# Changing a minibinder against a Vagococcus chorismate mutase domain-containing protein

The target is a chorismate mutase domain-containing protein from Vagococcus.

Target sequence: MLKDQRDKIDAIDLELVRLLERRYSCVAEIIEKKKKHQLPILDEEREIEVIQKIKNGVTVSEYEDPIVESMQMIMDISKSYQAKK

Starting binder: MSEREREEGDRELIRVMFESAIEFTRKVLEMARRFAAAGGGDPAEADDIAFLVRFSAGRARRLLEEHPDVLPEEREELARLLRELERLQ

Co-folded model of the target and the binder:
């Protein structure tokens, strides 16, 4: 009974991992360009745009708050990781 | 990974979360002020701003509640900004 849903979640989680890997790669390239041009790493105007795009992309309204919060945490962790490199 | 290295990594993440929340909230408040000064009235823009205000306030409350004894200057500024957000709700 629960196995079918757990198998589906496992497959979804692997896709999320691959998407996160791709996202980290893009962020790393952006950060390298900012460092070379001595630009600030923080870009909160861009982050507001990203949050708004994510909110507007959610179609199941019940999931809006947790999805937006999840993306904010992904961005925070990504920024923390890039600051340590 | 040693316990010391994990604790140092955790503190750096907490710092990023506070710094990010502060700057994000400042921009949201600026957007809200500009919308009000322009007379408001666009329902879609009003809805976008209301969402950002709610999101920023929730984020600020959570950080302040979950991390009570760190980064006193950042905590004070975020608490000040939270009070401004709450006036808009």
């Amino acid at each position: 009974m629960l196995k079918d849903q757990r198998d589906k979640i496992d497959a979804i989680d692997l896709e999320l991992v691959r998407l996160l890997e791709r996202r980290y790669s893009c962020v790393a390239e952006i950060i390298e360009k900012k460092k070379k041009h001595q630009l600030p790493i923080l870009d909160e105007e861009r982050e507001i745009e990203v949050i708004q795009k994510i909110k507007n992309g959610v179609t199941v309204s019940e999931y809006e708050d947790p999805i937006v919060e999840s993306m904010q945490m992904i961005m925070d962790i990504s920024k923390s990781y890039q600051a340590k490199k | 990974m040693s316990e010391r290295e994990r604790e140092e990594g955790d503190r750096e993440l907490i710092r990023v979360m506070f710094e990010s929340a502060i700057e994000f909230t400042r921009k949201v408040l600026e957007m809200a002020r500009r919308f009000a000064a322009a007379g408001g009235g666009d329902p879609a823009e009003a809805d976008d701003i209301a969402f950002l205000v709610r999101f920023s306030a929730g984020r600020a409350r959570r950080l302040l509640e979950e991390h009570p004894d760190v980064l006193p200057e950042e905590r004070e500024e975020l608490a000040r900004l939270l009070r401004e957000l709450e006036r808009l709700q």

All structures and effects described here are computed predictions about the interface, not measurements.

1. What happens when the binder's first helix takes Glu23→Lys and Phe24→Tyr? The mutant is predicted to bind worse. Position 23 trades the target's Glu44 for Leu42, with no salt bridge from the new lysine. Tyr24 keeps the phenylalanine's contacts with target Ile48 and Ile51 and adds Glu47, while binder Ser20 moves its hydrogen bond from Glu44 to Glu47. Either change could be responsible, and neither is kept.

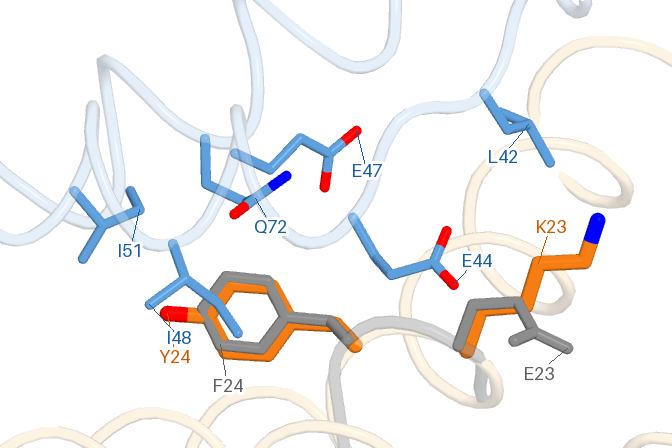
Phe24→Tyr and Glu23→Lys near target Leu42, Glu44, Glu47, Ile48 and Ile51, with old side chains gray, new ones orange and target residues blue. Each close-up shows one of several predicted models, with close polar atoms joined by dashes; only those that persist from model to model count as bonds in the text.

2. How does Phe55→Leu fare in the binder's second helix? It is expected to hurt. Leucine reaches the same target residues as the ring, Ile51, Val68 and Gln72, but binder Glu12, Phe51 and Leu52 each lose a contact. The smaller side chain probably fills this largely hydrophobic site less well, so phenylalanine stays.

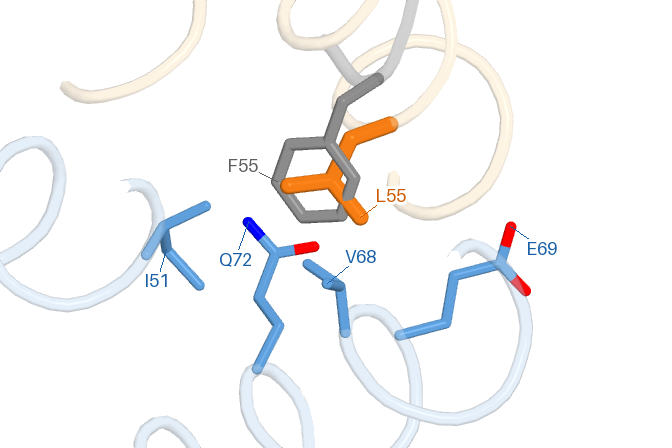
Phe55→Leu beside target Ile51, Val68 and Gln72.

3. What about Phe51→Asp, one turn back along that helix? By the model, this mutant is less likely to bind. The original ring lies against the target's Ile51, Lys55, Glu64 and Val68, whereas the mutant cannot be placed reliably. Aspartate likely gives up hydrophobic cover while bringing a negative charge close to Glu64.

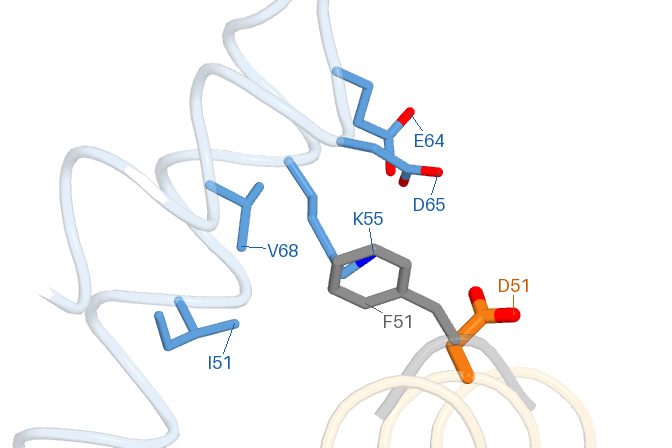
Phe51→Asp among target Ile51, Lys55, Glu64 and Val68.

4. What do Asp47→Asn and Arg59→Ser do together? The pair is predicted to weaken binding. Binder Asp47 has no consistent partner on the target, but Arg59 rests against target Gln72 and forms a salt bridge with Asp76. Serine cannot make that bridge, a plausible cost, although the mutant's position is uncertain and neither change is tested alone.

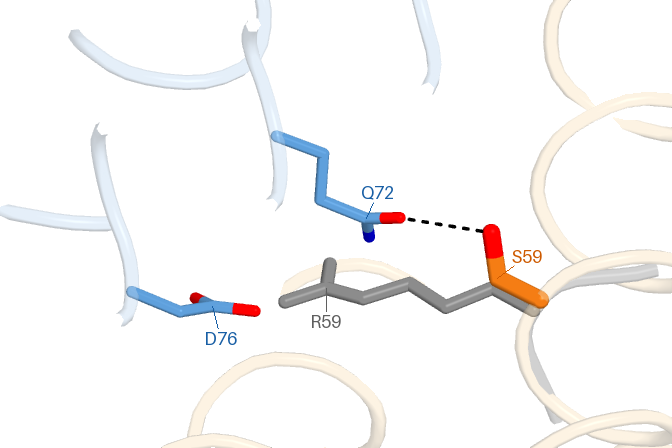
Arg59→Ser near target Gln72 and Asp76.

5. How does the binder respond to Phe55→Pro? The change is expected to hurt badly. The ring that meets target Ile51, Val68 and Gln72 is gone, and no dependable arrangement of the complex emerges. Proline also lacks the backbone hydrogen that a helix needs, so it may distort the second helix.

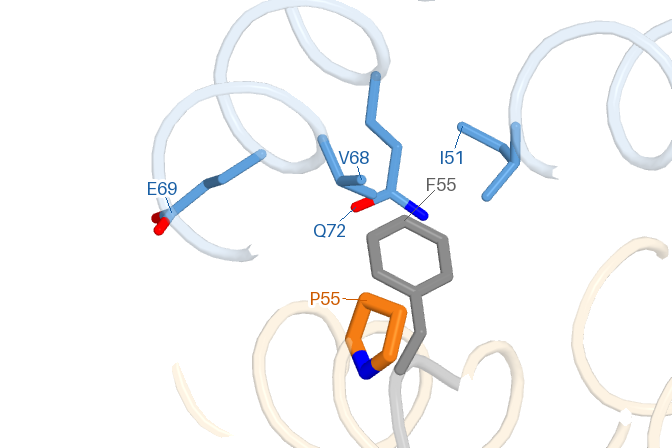
Phe55→Pro with target Ile51, Val68 and Gln72.

6. And what of Phe55→Gly? This mutant is predicted to bind far worse, and its placement is unresolved. Glycine offers no side chain to target Ile51 and Val68, and its flexibility tends to loosen helices. Together with leucine and proline, it suggests that this position needs a large hydrophobic group on a steady backbone.

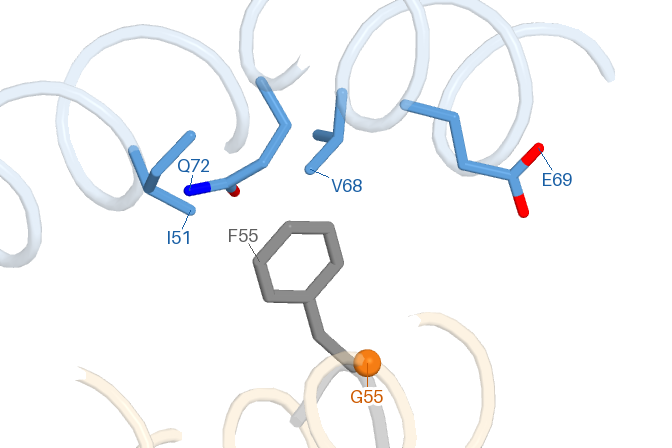
Phe55→Gly with target Ile51, Val68 and Gln72.

7. What follows from pairing Leu13→Asp with Lys27→Phe? The model makes binding much less likely. In the parent sequence, Leu13 sits against target Asp76, Ile77 and Ser80, while Lys27 lies along Ile48 and makes a salt bridge with Glu45. Aspartate could repel Asp76, and phenylalanine cannot pair with Glu45. With no trustworthy structure for the mutant, the two costs cannot be separated.

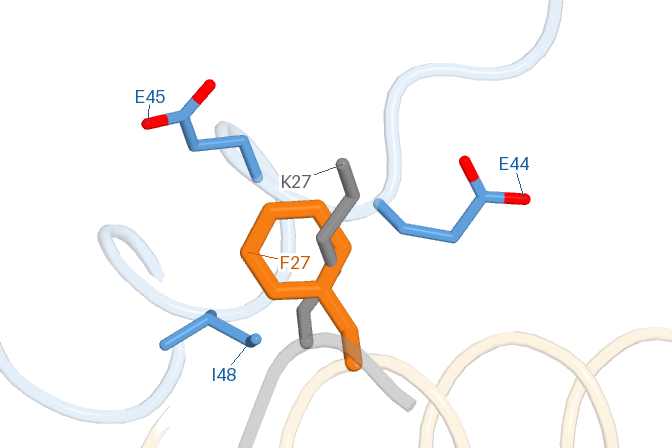
Lys27→Phe near target Glu44, Glu45 and Ile48.

8. Where do Phe51→Leu and Arg62→Lys leave the binder? It is predicted to bind worse, and how it sits is unclear. Both changes preserve the general chemistry, but leucine may cover less of target Ile51 and Val68, and the shorter lysine may not reproduce the arginine's salt bridge with target Glu69. Both are dropped.

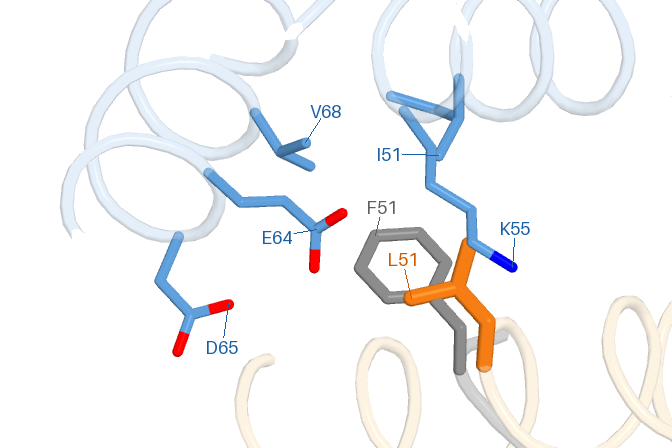
Phe51→Leu beside target Ile51, Lys55, Glu64 and Val68.

9. What is the effect of Leu52→Phe? Predicted binding is about the same. The ring keeps leucine's contacts with target Ile48 and Gln52 and also reaches Ile51. There seems to be room here for a larger hydrophobic side chain, but no clear reward for it, so the parent sequence keeps leucine.

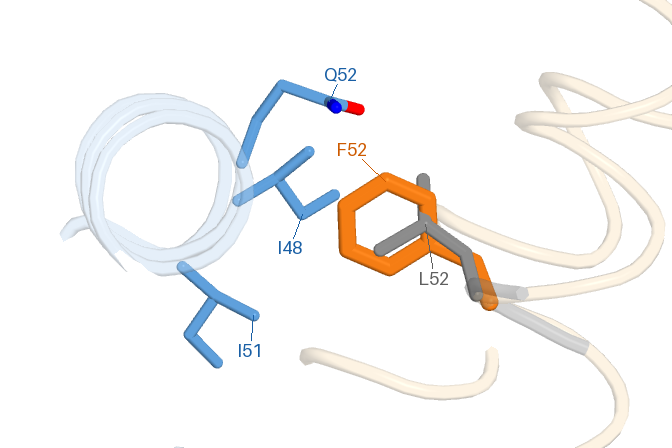
Leu52→Phe against target Ile48, Ile51 and Gln52.

10. How does Val28→Leu play out in the first helix? It is expected to hurt a great deal. Valine only grazes target Ile48, and the mutant has no reliable position on the target. So light a contact does not explain the loss. One possibility is that the longer side chain crowds its neighbours and disturbs the binder's own packing.

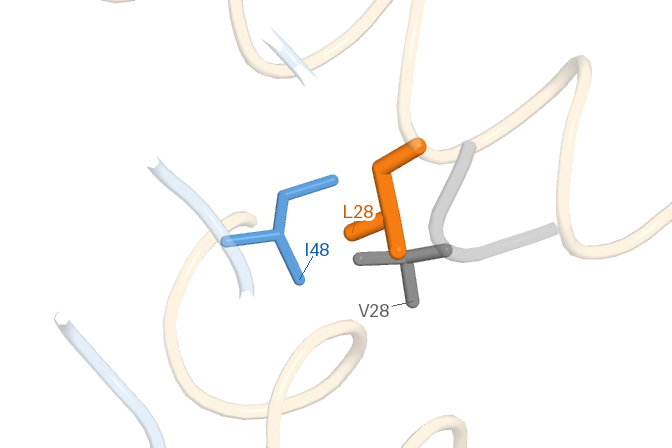
Val28→Leu next to target Ile48.

11. What comes of Glu23→His with Val28→Phe? This mutant is far less likely to bind, by the model. The original residues touch target Glu44 and, faintly, Ile48, but the new contacts cannot be established. Crowding at position 28 would fit the leucine result, though histidine may also contribute.

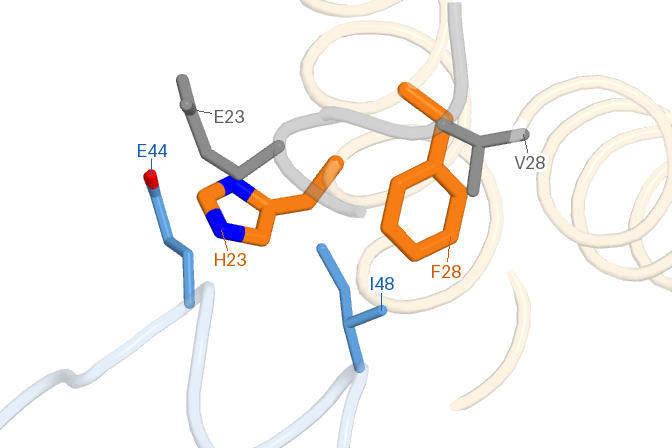
Val28→Phe and Glu23→His near target Ile48 and Glu44.

12. What does Glu12→Arg do, early in the first helix? It is expected to help, and the mutant becomes the parent sequence. Both side chains lie against target Lys84, and arginine actually places one positive charge near another. The contacts therefore do not explain the gain, though a long, flexible side chain may pack usefully while holding its charged tip away.

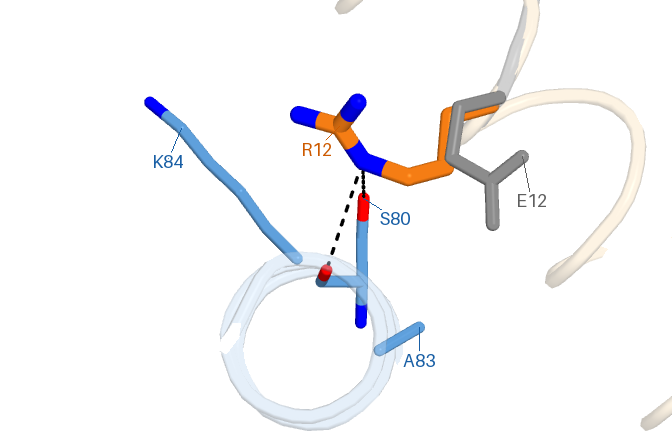
Glu12→Arg beside target Ser80, Ala83 and Lys84.

13. How does the new parent sequence take Met17→Gln? The predicted effect is roughly neutral. Methionine touches target Met73 and Asp76, while the similarly sized but polar glutamine touches only Asp76. The contact with Met73 seems to matter little, and the change is not carried forward here.

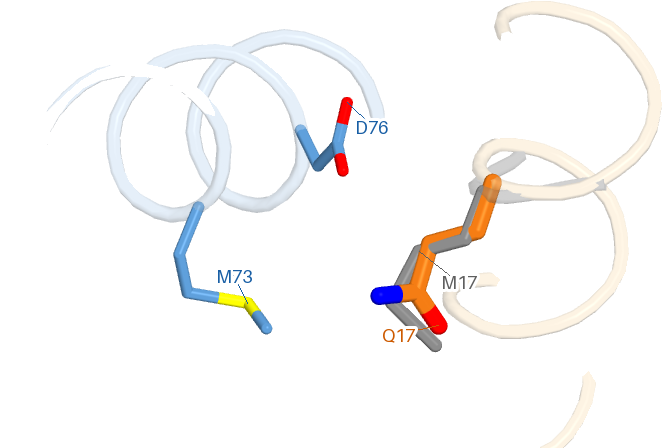
Met17→Gln near target Met73 and Asp76.

14. What happens with Glu23→Arg? The mutant is predicted to bind better and replaces the parent sequence. Glutamate sat against the target's equally negative Glu44, whereas arginine forms a salt bridge with it and also reaches Leu42. That apparently outweighs the loss of binder Ser20's hydrogen bond to Glu44. Lysine, tried alongside Tyr24, made no such bridge, so positive charge alone may not suffice.

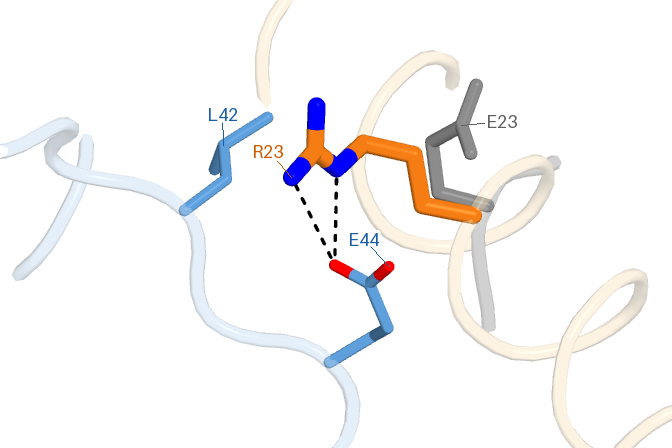
Glu23→Arg with target Leu42 and Glu44.

15. What about Leu52→Arg? Binding is predicted to be much worse. Leucine nestles against target Ile48 and Gln52, and with arginine the model cannot settle on a complex. Since phenylalanine is tolerated, the trouble is more likely a charge buried beside Ile48 than bulk alone.

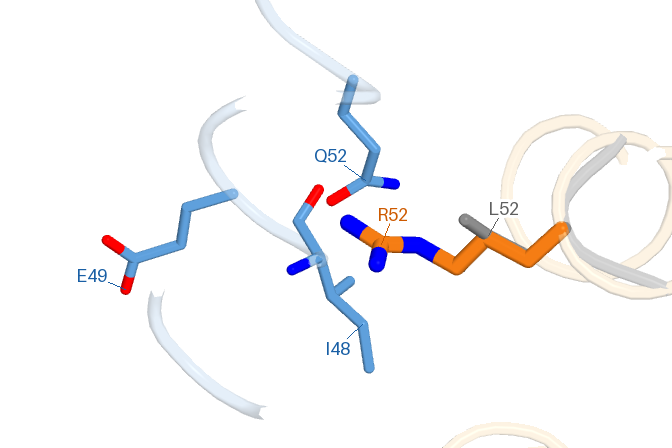
Leu52→Arg laid onto the earlier design's pose, near target Ile48, Glu49 and Gln52.

16. Does Glu74→Arg, in the binder's third helix, alter the picture? The model sees essentially no difference. Neither side chain makes lasting contact with the target, which probably explains why reversing the charge matters so little. The parent sequence keeps glutamate.

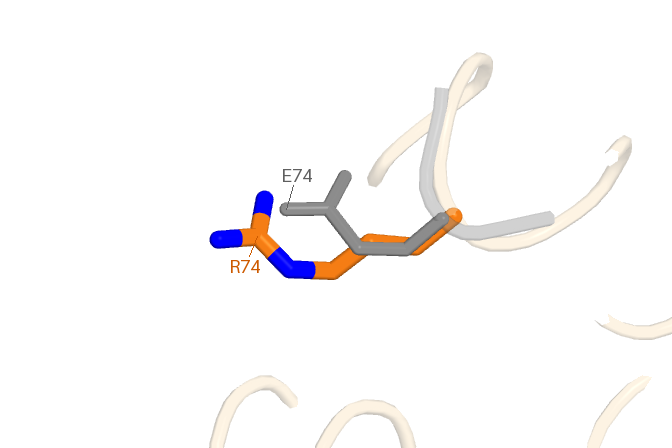
Glu74→Arg, with no target residue close enough to be drawn.

17. How do Ile14→Thr and Met17→Gln fare together? By the model, the mutant is more likely to bind, and both changes are kept. Gln17 gives up methionine's contact with target Met73 but now hydrogen bonds to Asp76, a natural partner for its amide. Position 14 has no regular target contact before or after. Glutamine alone was neutral in an earlier parent sequence, and threonine is never tested alone, so the credit belongs to the pair.

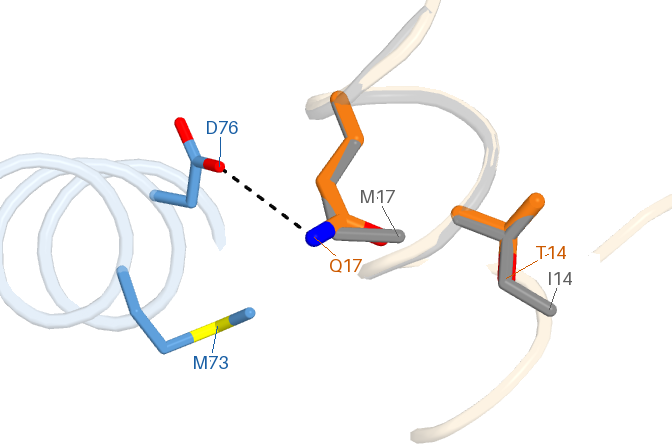
Met17→Gln and Ile14→Thr, with target Met73 and Asp76.

18. What is the result of Glu19→Leu with Phe24→Lys? The pair is expected to hurt. Position 19 loses its faint touch on target Leu42. Lys24 gains a salt bridge with target Glu47 and a hydrogen bond to Gln72, but sits near the positive Lys79, and binder Asp47 and Asp48 form new bridges to target Lys55. Meanwhile, binder positions 24, 51 and 55 all lose target Ile51. The added polar contacts seem a poor trade for that hydrophobic cluster, though Leu19 may share the blame.

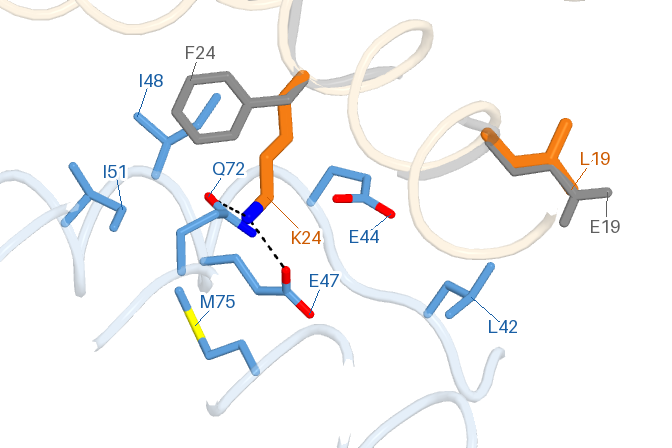
Phe24→Lys and Glu19→Leu near target Leu42, Glu47, Ile48, Ile51 and Gln72.

19. What does Arg23→Glu do in the current parent sequence? It is predicted to bind worse. Binder Ser20 regains its hydrogen bond to target Glu44, but position 23 loses both the salt bridge with Glu44 and the contact with Leu42. This reversal supports the case for arginine, which stays.

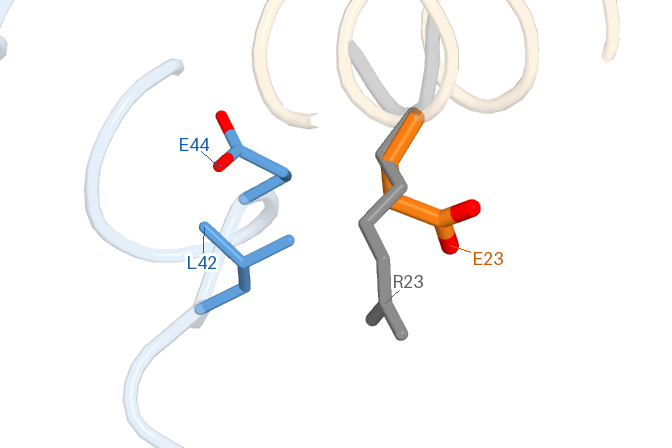
Arg23→Glu with target Leu42 and Glu44.

The best design carries Glu12→Arg, Ile14→Thr, Met17→Gln and Glu23→Arg. It is predicted to bind far better than the starting binder, and its interface is modelled with confidence.

Final binder: MSEREREEGDRRLTRVQFESAIRFTRKVLEMARRFAAAGGGDPAEADDIAFLVRFSAGRARRLLEEHPDVLPEEREELARLLRELERLQ

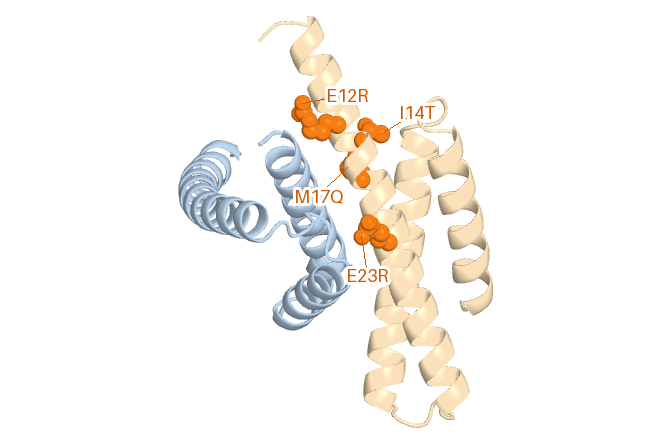
The whole final complex, with the target pale blue, the binder pale orange and side chains that differ from the start as orange spheres.

For this target, the predictions favor a hydrophobic centre covering its Ile48, Ile51 and Val68. The binder supplies this with phenylalanines at 24, 51 and 55, leucine or phenylalanine at 52, a small valine at 28, and Met31. Further along, binder Leu13 and Val16 cover the stretch of target from Asp76 to Ser80.

Around that centre, the predictions favor long, positive side chains facing the target's acids. Binder Arg23 pairs with Glu44, Lys27 with Glu45, Arg54 with Glu64, Arg59 with Asp76 and Arg62 with Glu69, and the evidence is most direct for Arg23. Arginine is also preferred to glutamate at binder position 12, and Gln17, hydrogen bonded to target Asp76, is favored in combination with Thr14.

The changes to avoid, by the model, are charges in the hydrophobic centre, smaller side chains at binder positions 51 and 55, proline or glycine at 55 above all, extra bulk at 28, and an acid facing the target's Glu44.